Sequence changes in an antibody Fv designed against the addiction module toxin RelE

Target, RelE from Candidatus Paceibacterota: MYAVKFTRSAKKSFSKIATREQKRIALAIEKLAQDPTIGKSLKGVLKNLWSLRIGAYRVIYQIVKKELVIMVFAVGHRREIYR

Starting Fv: VH: QVQLVQSGAEVKKPGASVKVSCKASGYTFTSYWMSWVRQAPGQGLEWMGVIYSSGSTEYAQKLQGRVTMTTDTSTSTAYMELRSLRSDDTAVYYCARQGLWRLDVWGQGTTVTVSS VL: DIQMTQSPSSLSASVGDRVTITCRASEDIIFFFSWYQQKPGKAPKLLIYAFVTLATGVPSRFSGSGSGTDFTLTISSLQPEDFATYYCQQFLKKATFGQGTKLEIK

Modelled complex:
């Protein structure tokens, strides 16, 4: 099982999300900790990052395999997450 | 079917050490972490530390230097050793299976009494 | 280190009452939060995890709510078996418990 850590920016973004969506995102992240590869590997300037889809929301994360850590860099609506 | 079974009660003198075992069954031992939690008589729950599936550990600040947590994956057993015992270490000691944000399965508890 | 402060420390209520217990974190803990019930002489039992998710087998009269630092456990209609001590716990950093809330029969 991977540990999950949030950047300060990701924490702040998550706190602005409605409770119902926070619950769905939290449960999806629990699955991610068991298998970080269930998301999509990103390309281009976001190489080495991954995206997990939860409805209209996205979690952008890095797999730090050596440390067994998932670093969450961004959480938000798909229209806003790549800004 | 998921169970955590702990070793029996212990009576110790101040300055001694205690090592409590926690045998896990009914799940993949390496897929979860193990926390240790103690409770002094009439008091609340005190988190002592966690051992991760990697073998690395994280301890409560007040216990740093006195506690060692280990696992034996071949026997699916976790261990907690507390050294230099004092009378205020008298407590029930629990192991608990840890996911990301929950302690979902608990051992039955091990009473450790430290008395002169 | 993150401190968890429960309120109240103890409370008396009657069967059928609605009860709320609060827990405040010293910093934003996101959803790294759970509630436990403990009866005398027994190991604690998980009630709620990820701040609002009911654990398997927990009656629907239990519910969690909260935002970042402030979390509430609600029991909508107390039953005789609900008289116990309740603990909150955070899992963001060096998992710490609140001091507990003892719920007693009035």
């Amino acid at each position: 099982m991977y540990a999950v850590k949030f950047t300060r920016s990701a924490k702040k973004s998550f706190s602005k999300i409605a409770t119902r969506e926070q619950k769905r995102i939290a449960l999806a992240i629990e699955k991610l900790a068991q298998d970080p590869t269930i998301g999509k590997s990103l390309k281009g300037v976001l190489k080495n990052l991954w995206s997990l889809r939860i409805g209209a929301y996205r979690v952008i994360y890095q797999i730090v395999k050596k440390e067994l850590v998932i670093m969450v860099f961004a959480v938000g609506h798909r229209r806003e997450i790549y800004r | 079917q998921v169970q955590l079974v702990q070793s029996g009660a212990e009576v110790k003198k101040p300055g001694a050490s205690v090592k409590v075992s926690c045998k896990a069954s009914g799940y993949t031992f390496t897929s979860y972490w193990m926390s240790w939690v103690r409770q002094a008589p009439g008091q609340g729950l005190e988190w002592m530390g966690v051992i991760y599936s990697s073998g690395s550990t994280e301890y409560a600040q007040k216990l740093q230097g006195r506690v060692t947590m280990t696992t034996d994956t071949s026997t699916s057993t976790a261990y907690m050793e507390l050294r230099s015992l004092r009378s205020d270490d008298t407590a029930v000691y629990y192991c608990a299976r840890q996911g990301l944000w929950r302690l979902d399965v608990w051992g039955q508890g091990t009473t450790v009494t430290v008395s002169s | 280190d993150i401190q968890m402060t429960q309120s109240p420390s103890s409370l008396s209520a009657s069967v059928g009452d609605r009860v709320t217990i609060t827990c405040r974190a010293s910093e934003d803990i996101i959803f790294f939060f759970s509630w436990y019930q403990q009866k005398p002489g027994k190991a604690p039992k998980l009630l709620i995890y990820a701040f609002v998710t009911l654990a398997t087998g927990v009656p629907s009269r239990f519910s969690g709510s909260g935002s970042g630092t402030d979390f509430t456990l609600t029991i909508s209609s107390l039953q005789p078996e609900d008289f116990a001590t309740y603990y909150c716990q955070q899992f963001l950093k060096k998992a710490t418990f609140g001091q507990g809330t003892k719920l007693e029969i009035k």

Binder residues are marked HC (heavy chain) or LC (light chain), and unmarked residues belong to the target. Numbering runs sequentially along each chain. Nothing here is measured: all structures and effects are predictions.

The site spans the target's N-terminus, its first strand and the helices that follow. In the starting model, HC Trp33 covers Met1, Tyr2 and Ala3. HC Leu100 and HC Trp101 together meet Val4, Ala26, Ile29, Glu30 and Ala33, and HC Arg102 pairs with Glu30. CDR-L1 gathers around Phe6, Lys11 and Phe14, while CDR-L2 lies against Thr19, Gln22 and Lys23. Each mutant is compared with the reference, the best design so far.

1. With isoleucine in place of LC Asp28, predicted affinity stays about the same, and the starting design remains the reference. The hydrogen bond to Lys11 uses the binder's backbone, so it survives the change. The isoleucine and LC Leu92 both gain packing against Lys11, without evident benefit.

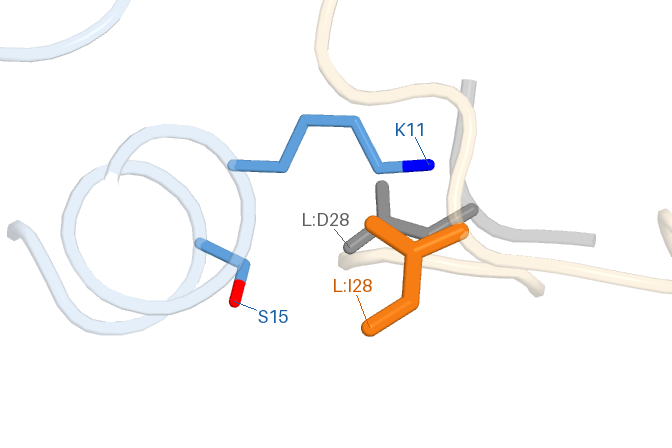
Isoleucine (orange) in place of LC Asp28 (gray), with target Lys11 and Ser15 in blue. Throughout, dashed lines are the polar contacts of just the one model drawn; the discussion ignores those that don't recur across predictions.

2. Arginine in place of LC Phe31 gives a poorer modelled interface and is dropped. The phenylalanine sits against Phe6, Phe14 and Ala26, whereas arginine hydrogen-bonds to Thr19 and Gln22. Although LC Phe32 now reaches Phe14, the new contacts apparently cannot replace an aromatic ring on this hydrophobic patch.

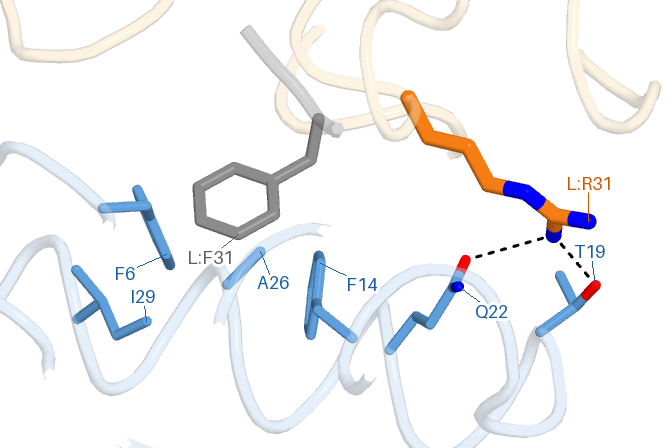
Arginine in place of LC Phe31, with target Phe6, Phe14, Thr19, Gln22 and Ala26.

3. With tryptophan in place of LC Phe32, asparagine in place of LC Tyr49 and aspartate in place of LC Ala50, the binder is predicted to hold about as tightly as the reference, which stands. Tryptophan keeps the contact with Phe6, asparagine gives up Leu27, and aspartate only grazes Lys23. New HC contacts with Met1 may offset what is lost.

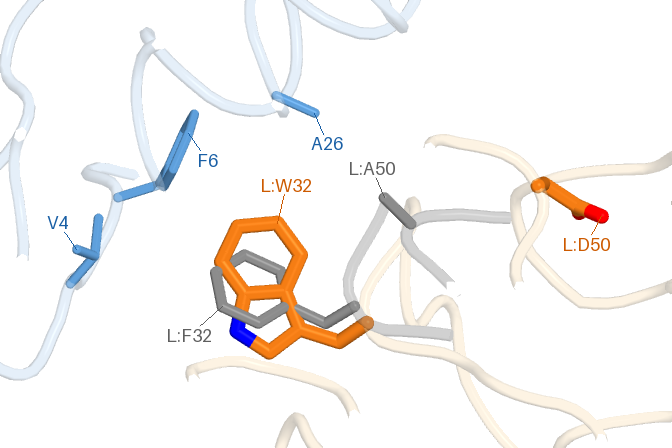
Tryptophan in place of LC Phe32 and aspartate in place of LC Ala50, with target Val4, Phe6 and Ala26.

4. The mutant with glycine in place of both LC Asp28 and LC Tyr49, and leucine in place of LC Phe51, is computed to bind more weakly and is set aside. The old residues engage Lys11, Leu27, Thr19 and Gln22, and none of the replacements holds a stable contact. Reduced coverage of the helices is a plausible cause, though no single change is isolated.

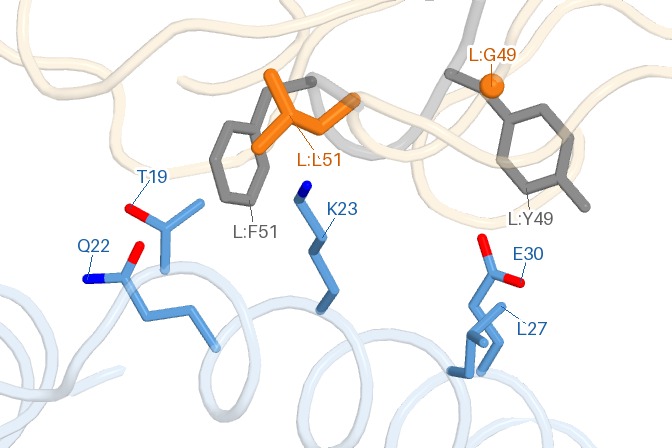
Leucine in place of LC Phe51 and glycine in place of LC Tyr49, with target Thr19, Gln22, Lys23 and Leu27.

5. For predicted binding, phenylalanine in place of HC Trp33 is beneficial, and this mutant becomes the reference. The smaller ring keeps Met1 and Ala3 but leaves Tyr2. HC Thr30 gains a backbone-to-backbone hydrogen bond with Met1, HC Tyr52 meets Ala3, and HC Ser54 meets Leu68. Less bulk may let these loops settle closer to the target's strands.

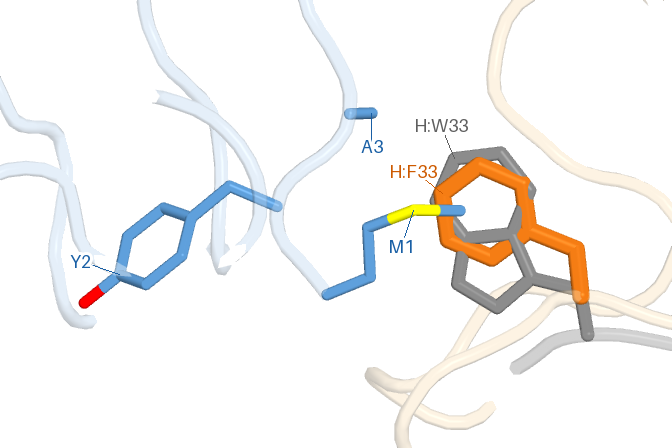
Phenylalanine in place of HC Trp33, with target Met1, Tyr2 and Ala3.

6. With asparagine in place of HC Tyr52, arginine in place of HC Ser54 and histidine in place of HC Leu100, the mutant is expected to be the weaker binder and is not kept. Asparagine and arginine bond to the backbone of Glu67 and Lys65, respectively. However, the tyrosine's contact with Ala3 disappears, histidine misses Val4 and Ile29, and hydrogen bonds to Met1 and Gln34 are lost. Together these losses seem to outweigh the gains.

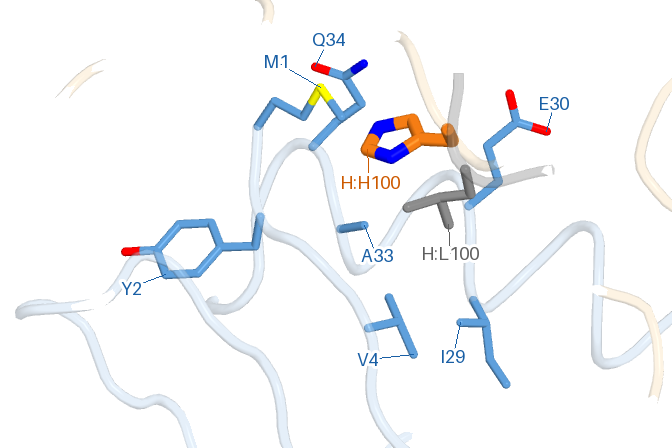
Histidine in place of HC Leu100, with target Met1, Val4, Ile29, Glu30 and Gln34.

7. With tryptophan in place of HC Leu100, predicted affinity falls sharply, so leucine stays. The indole reaches Phe6 but loses Met1 and Ala33, and HC Ser31 no longer bonds to Gln34. It is probably too bulky to sit as leucine does between strand and helix.

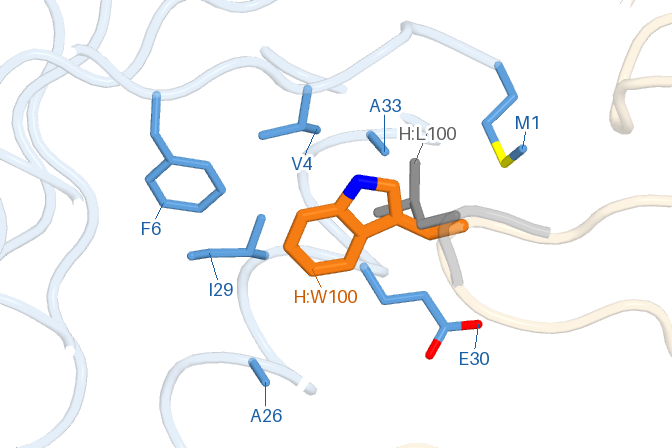
Tryptophan in place of HC Leu100, with target Met1, Val4, Phe6, Ile29 and Ala33.

8. Serine in place of HC Gln98 gives a modelled interface about equal to that of the reference, which is retained. Either residue only brushes Met1, and no other contact shifts, suggesting that this side chain contributes little.

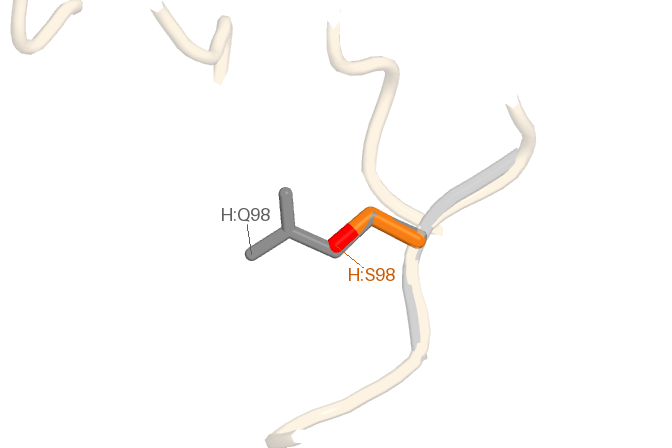
Serine in place of HC Gln98, with no target residue near enough to draw.

9. With threonine in place of HC Ser53, the binder is expected to hold about as tightly as before, and serine stays. Both hydroxyl-bearing residues hydrogen-bond to the Met1 backbone, so the extra methyl group seems tolerated. HC Trp101 loses its packing against Glu30 at no evident cost.

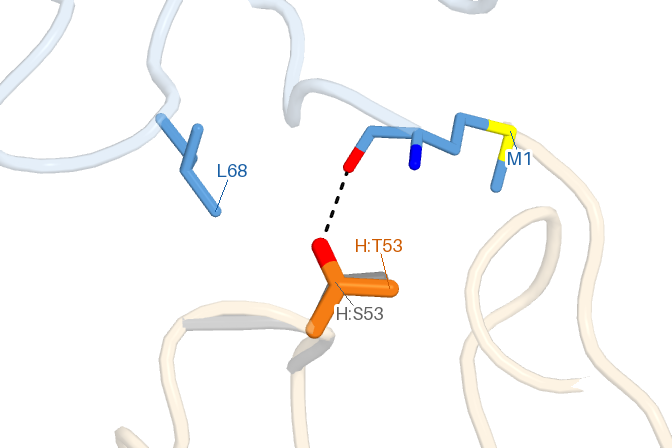
Threonine in place of HC Ser53, with target Met1 and Leu68.

10. The mutant with proline in place of HC Leu100, and tyrosine in place of both HC Arg102 and LC Leu92, is predicted to bind more tightly and becomes the reference. Proline keeps Met1, Glu30 and Ala33 but releases Ile29 and Val4, and HC Trp101 takes up the latter. HC Tyr102 trades the Glu30 salt bridge for a hydrogen bond and packing, while LC Tyr92 stays against Lys11. CDR-L1 also gains contacts with Ser15 and Phe6. The improvement cannot be assigned to one change.

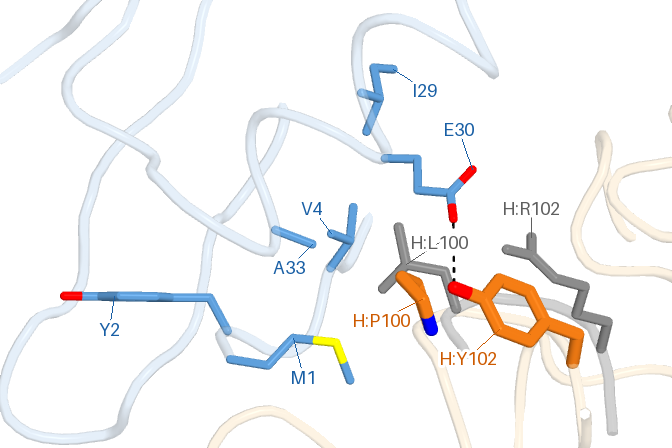
Proline in place of HC Leu100 and tyrosine in place of HC Arg102, with target Met1, Val4, Glu30 and Ala33.

11. Valine in place of HC Pro100 is detrimental to computed binding, and the reference stands. Valine touches Val4 and Glu30 but loses Met1 and Ala33, while HC Trp101 shifts from Val4 to Ala26. In this loop sequence, proline's constrained ring may position both itself and its neighbour better.

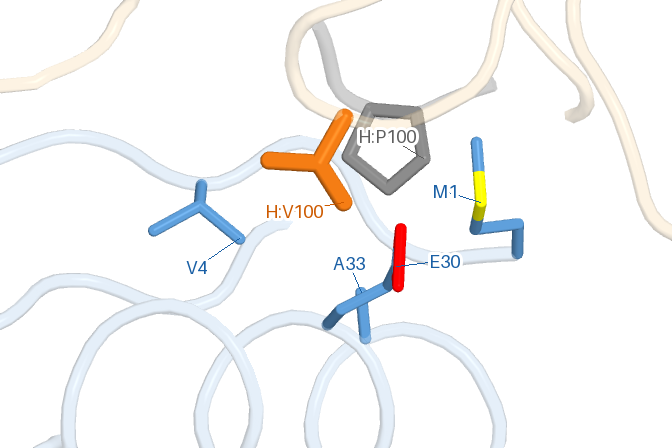
Valine in place of HC Pro100, with target Met1, Val4, Glu30 and Ala33.

12. With serine in place of both HC Gly99 and LC Tyr92, and alanine in place of HC Pro100, the mutant is predicted to be a much weaker binder and is discarded. Alanine only skims Met1, Glu30 and Ala33, LC Ser92 hardly reaches Lys11, and HC Ser99 adds no firm contact. Hydrogen bonds to Met1 and Gln34 also vanish. Lost packing probably contributes, and replacing glycine may alter the loop's shape.

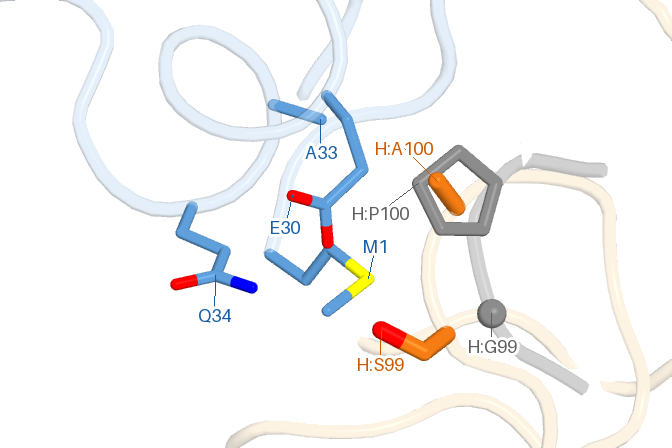
Alanine in place of HC Pro100 and serine in place of HC Gly99, with target Met1, Glu30, Ala33 and Gln34.

13. With threonine in place of HC Ser53, glycine in place of HC Tyr102 and tryptophan in place of LC Phe51, predicted affinity drops steeply, and none is kept. Glycine abandons Glu30, tryptophan meets Gln22 and Lys23 instead of Thr19, and CDR-H3 loses packing against Ala33 and Val4. Threonine keeps its bond to Met1 and is neutral alone in mutant 9, so the other two changes are the likelier causes.

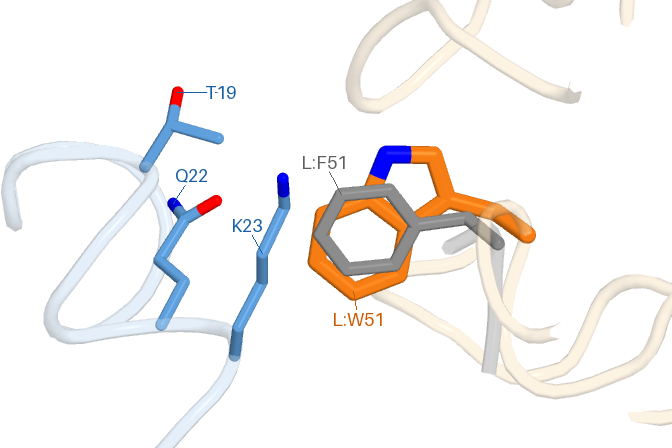
Tryptophan in place of LC Phe51, with target Thr19, Gln22 and Lys23.

14. Tyrosine in place of HC Phe33, asparagine in place of HC Ser54 and leucine in place of HC Pro100 give a far poorer modelled interface and are rejected. Tyrosine bonds to the backbone of Met1 and Ala3, asparagine keeps Leu68, and leucine adds Val4. Against this, aromatic packing on Ala3 is lost, HC Trp101 leaves Val4, and LC Glu27 loses its salt bridge to Lys11. These contacts do not readily explain so large a decline.

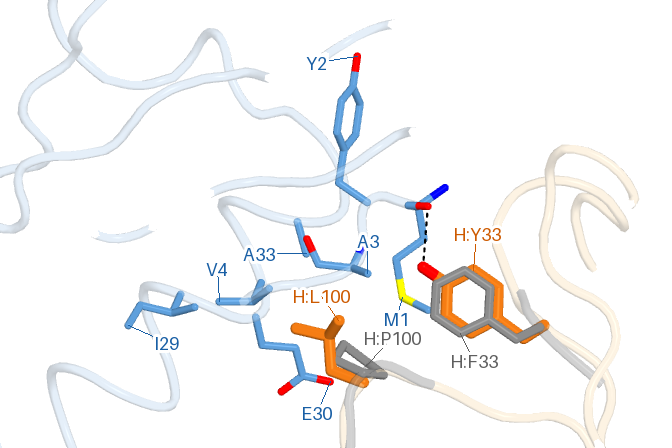
Leucine in place of HC Pro100 and tyrosine in place of HC Phe33, with target Met1, Ala3, Val4 and Glu30.

15. With valine in place of HC Pro100, serine in place of HC Trp101 and tyrosine in place of LC Phe32, the binder is predicted to hold more tightly and becomes the reference. Serine gives up the indole's packing on Val4, Ile29 and Glu30, but hydrogen-bonds to Glu30 through both backbone and side chain. Valine rests on Glu30 alone, and HC Tyr102 loses its hydrogen bond there. LC Tyr32 keeps Phe6 and adds a bond to the Val4 backbone. Since valine alone is unfavorable in mutant 11, the gain presumably comes from one or both companion changes, or from the combination.

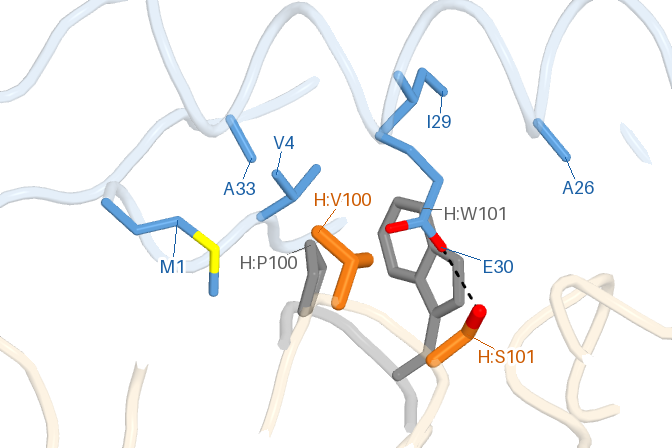
Valine in place of HC Pro100 and serine in place of HC Trp101, with target Val4, Ile29, Glu30 and Ala33.

16. The mutant with threonine in place of HC Tyr32, isoleucine in place of HC Ser54 and phenylalanine in place of LC Ile30 is computed to bind far more weakly and is dropped. Threonine remains peripheral, and isoleucine adds Glu67 to the Leu68 contact. Phenylalanine keeps Phe14 but trades Phe6 for Lys11, which gains a hydrogen bond with LC Tyr92 and loses its salt bridge with LC Glu27. HC packing on Tyr2 and Ala3 also diminishes. Added bulk may disturb the fit, but the changes are not separated.

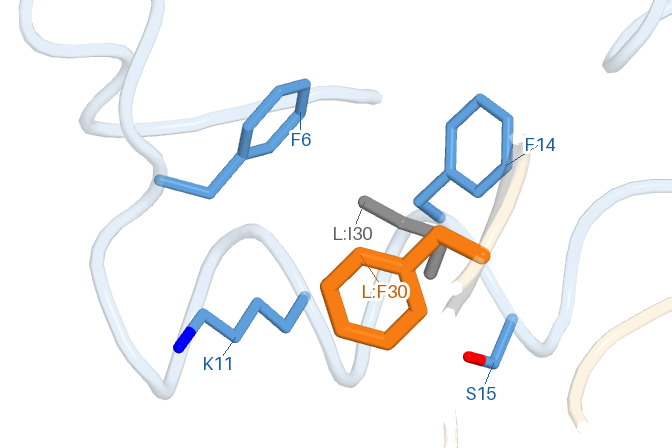
Phenylalanine in place of LC Ile30, with target Phe6, Lys11, Phe14 and Ser15.

17. Lysine in place of HC Tyr102 is neutral for predicted binding, and tyrosine stays. A salt bridge replaces the packing against Glu30, and LC Tyr49 now touches that glutamate. The two ways of engaging it appear interchangeable here.

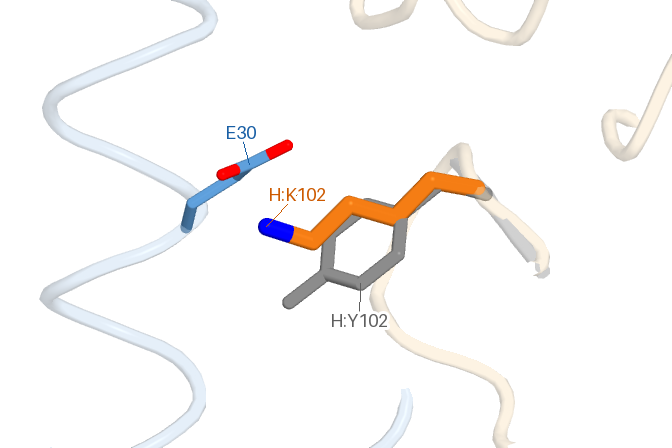
Lysine in place of HC Tyr102, with target Glu30.

The best design overall is mutant 15: VH: QVQLVQSGAEVKKPGASVKVSCKASGYTFTSYFMSWVRQAPGQGLEWMGVIYSSGSTEYAQKLQGRVTMTTDTSTSTAYMELRSLRSDDTAVYYCARQGVSYLDVWGQGTTVTVSS VL: DIQMTQSPSSLSASVGDRVTITCRASEDIIFYFSWYQQKPGKAPKLLIYAFVTLATGVPSRFSGSGSGTDFTLTISSLQPEDFATYYCQQFYKKATFGQGTKLEIK

It differs from the start by HC Phe33, HC Val100, HC Ser101, HC Tyr102, LC Tyr32 and LC Tyr92. Its predicted binding is far better than that of the starting Fv, and its interface is modelled with confidence.

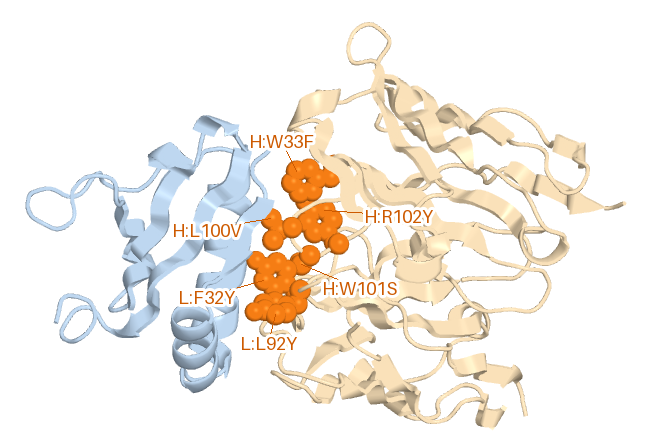
The final complex, with the target pale blue, the binder pale orange and side chains that differ from the start as orange spheres.

On the hydrophobic patch around Phe6 and Phe14, the predictions favor nonpolar cover from LC Ile30, LC Phe31 and an aromatic ring at LC 32, where tyrosine can also bond to the Val4 backbone. At the target's N-terminus they prefer phenylalanine to tryptophan at HC 33, with HC Tyr52 against Ala3 and a small hydroxyl residue at HC 53 bonding to Met1.

Glu30 is the main partner of CDR-H3. The best model engages it with serine at HC 101, and tyrosine or lysine serves equally at HC 102. HC 100 suits a compact nonpolar residue chosen with its neighbours: proline beside HC Trp101, or valine together with HC Ser101 and LC Tyr32. LC Glu27, LC Asp28 and LC Tyr92 surround Lys11, while LC Tyr49 and LC Phe51 cover the helix from Thr19 to Leu27.

The predictions argue directly against arginine at LC 31 and tryptophan at HC 100. With less certainty about the individual changes, they also disfavor combinations that strip contacting side chains to glycine or alanine, or add bulk at LC 30 and HC 54. New hydrogen bonds alone do not signal improvement, since several mutants gain them while losing packing and are predicted to bind more weakly.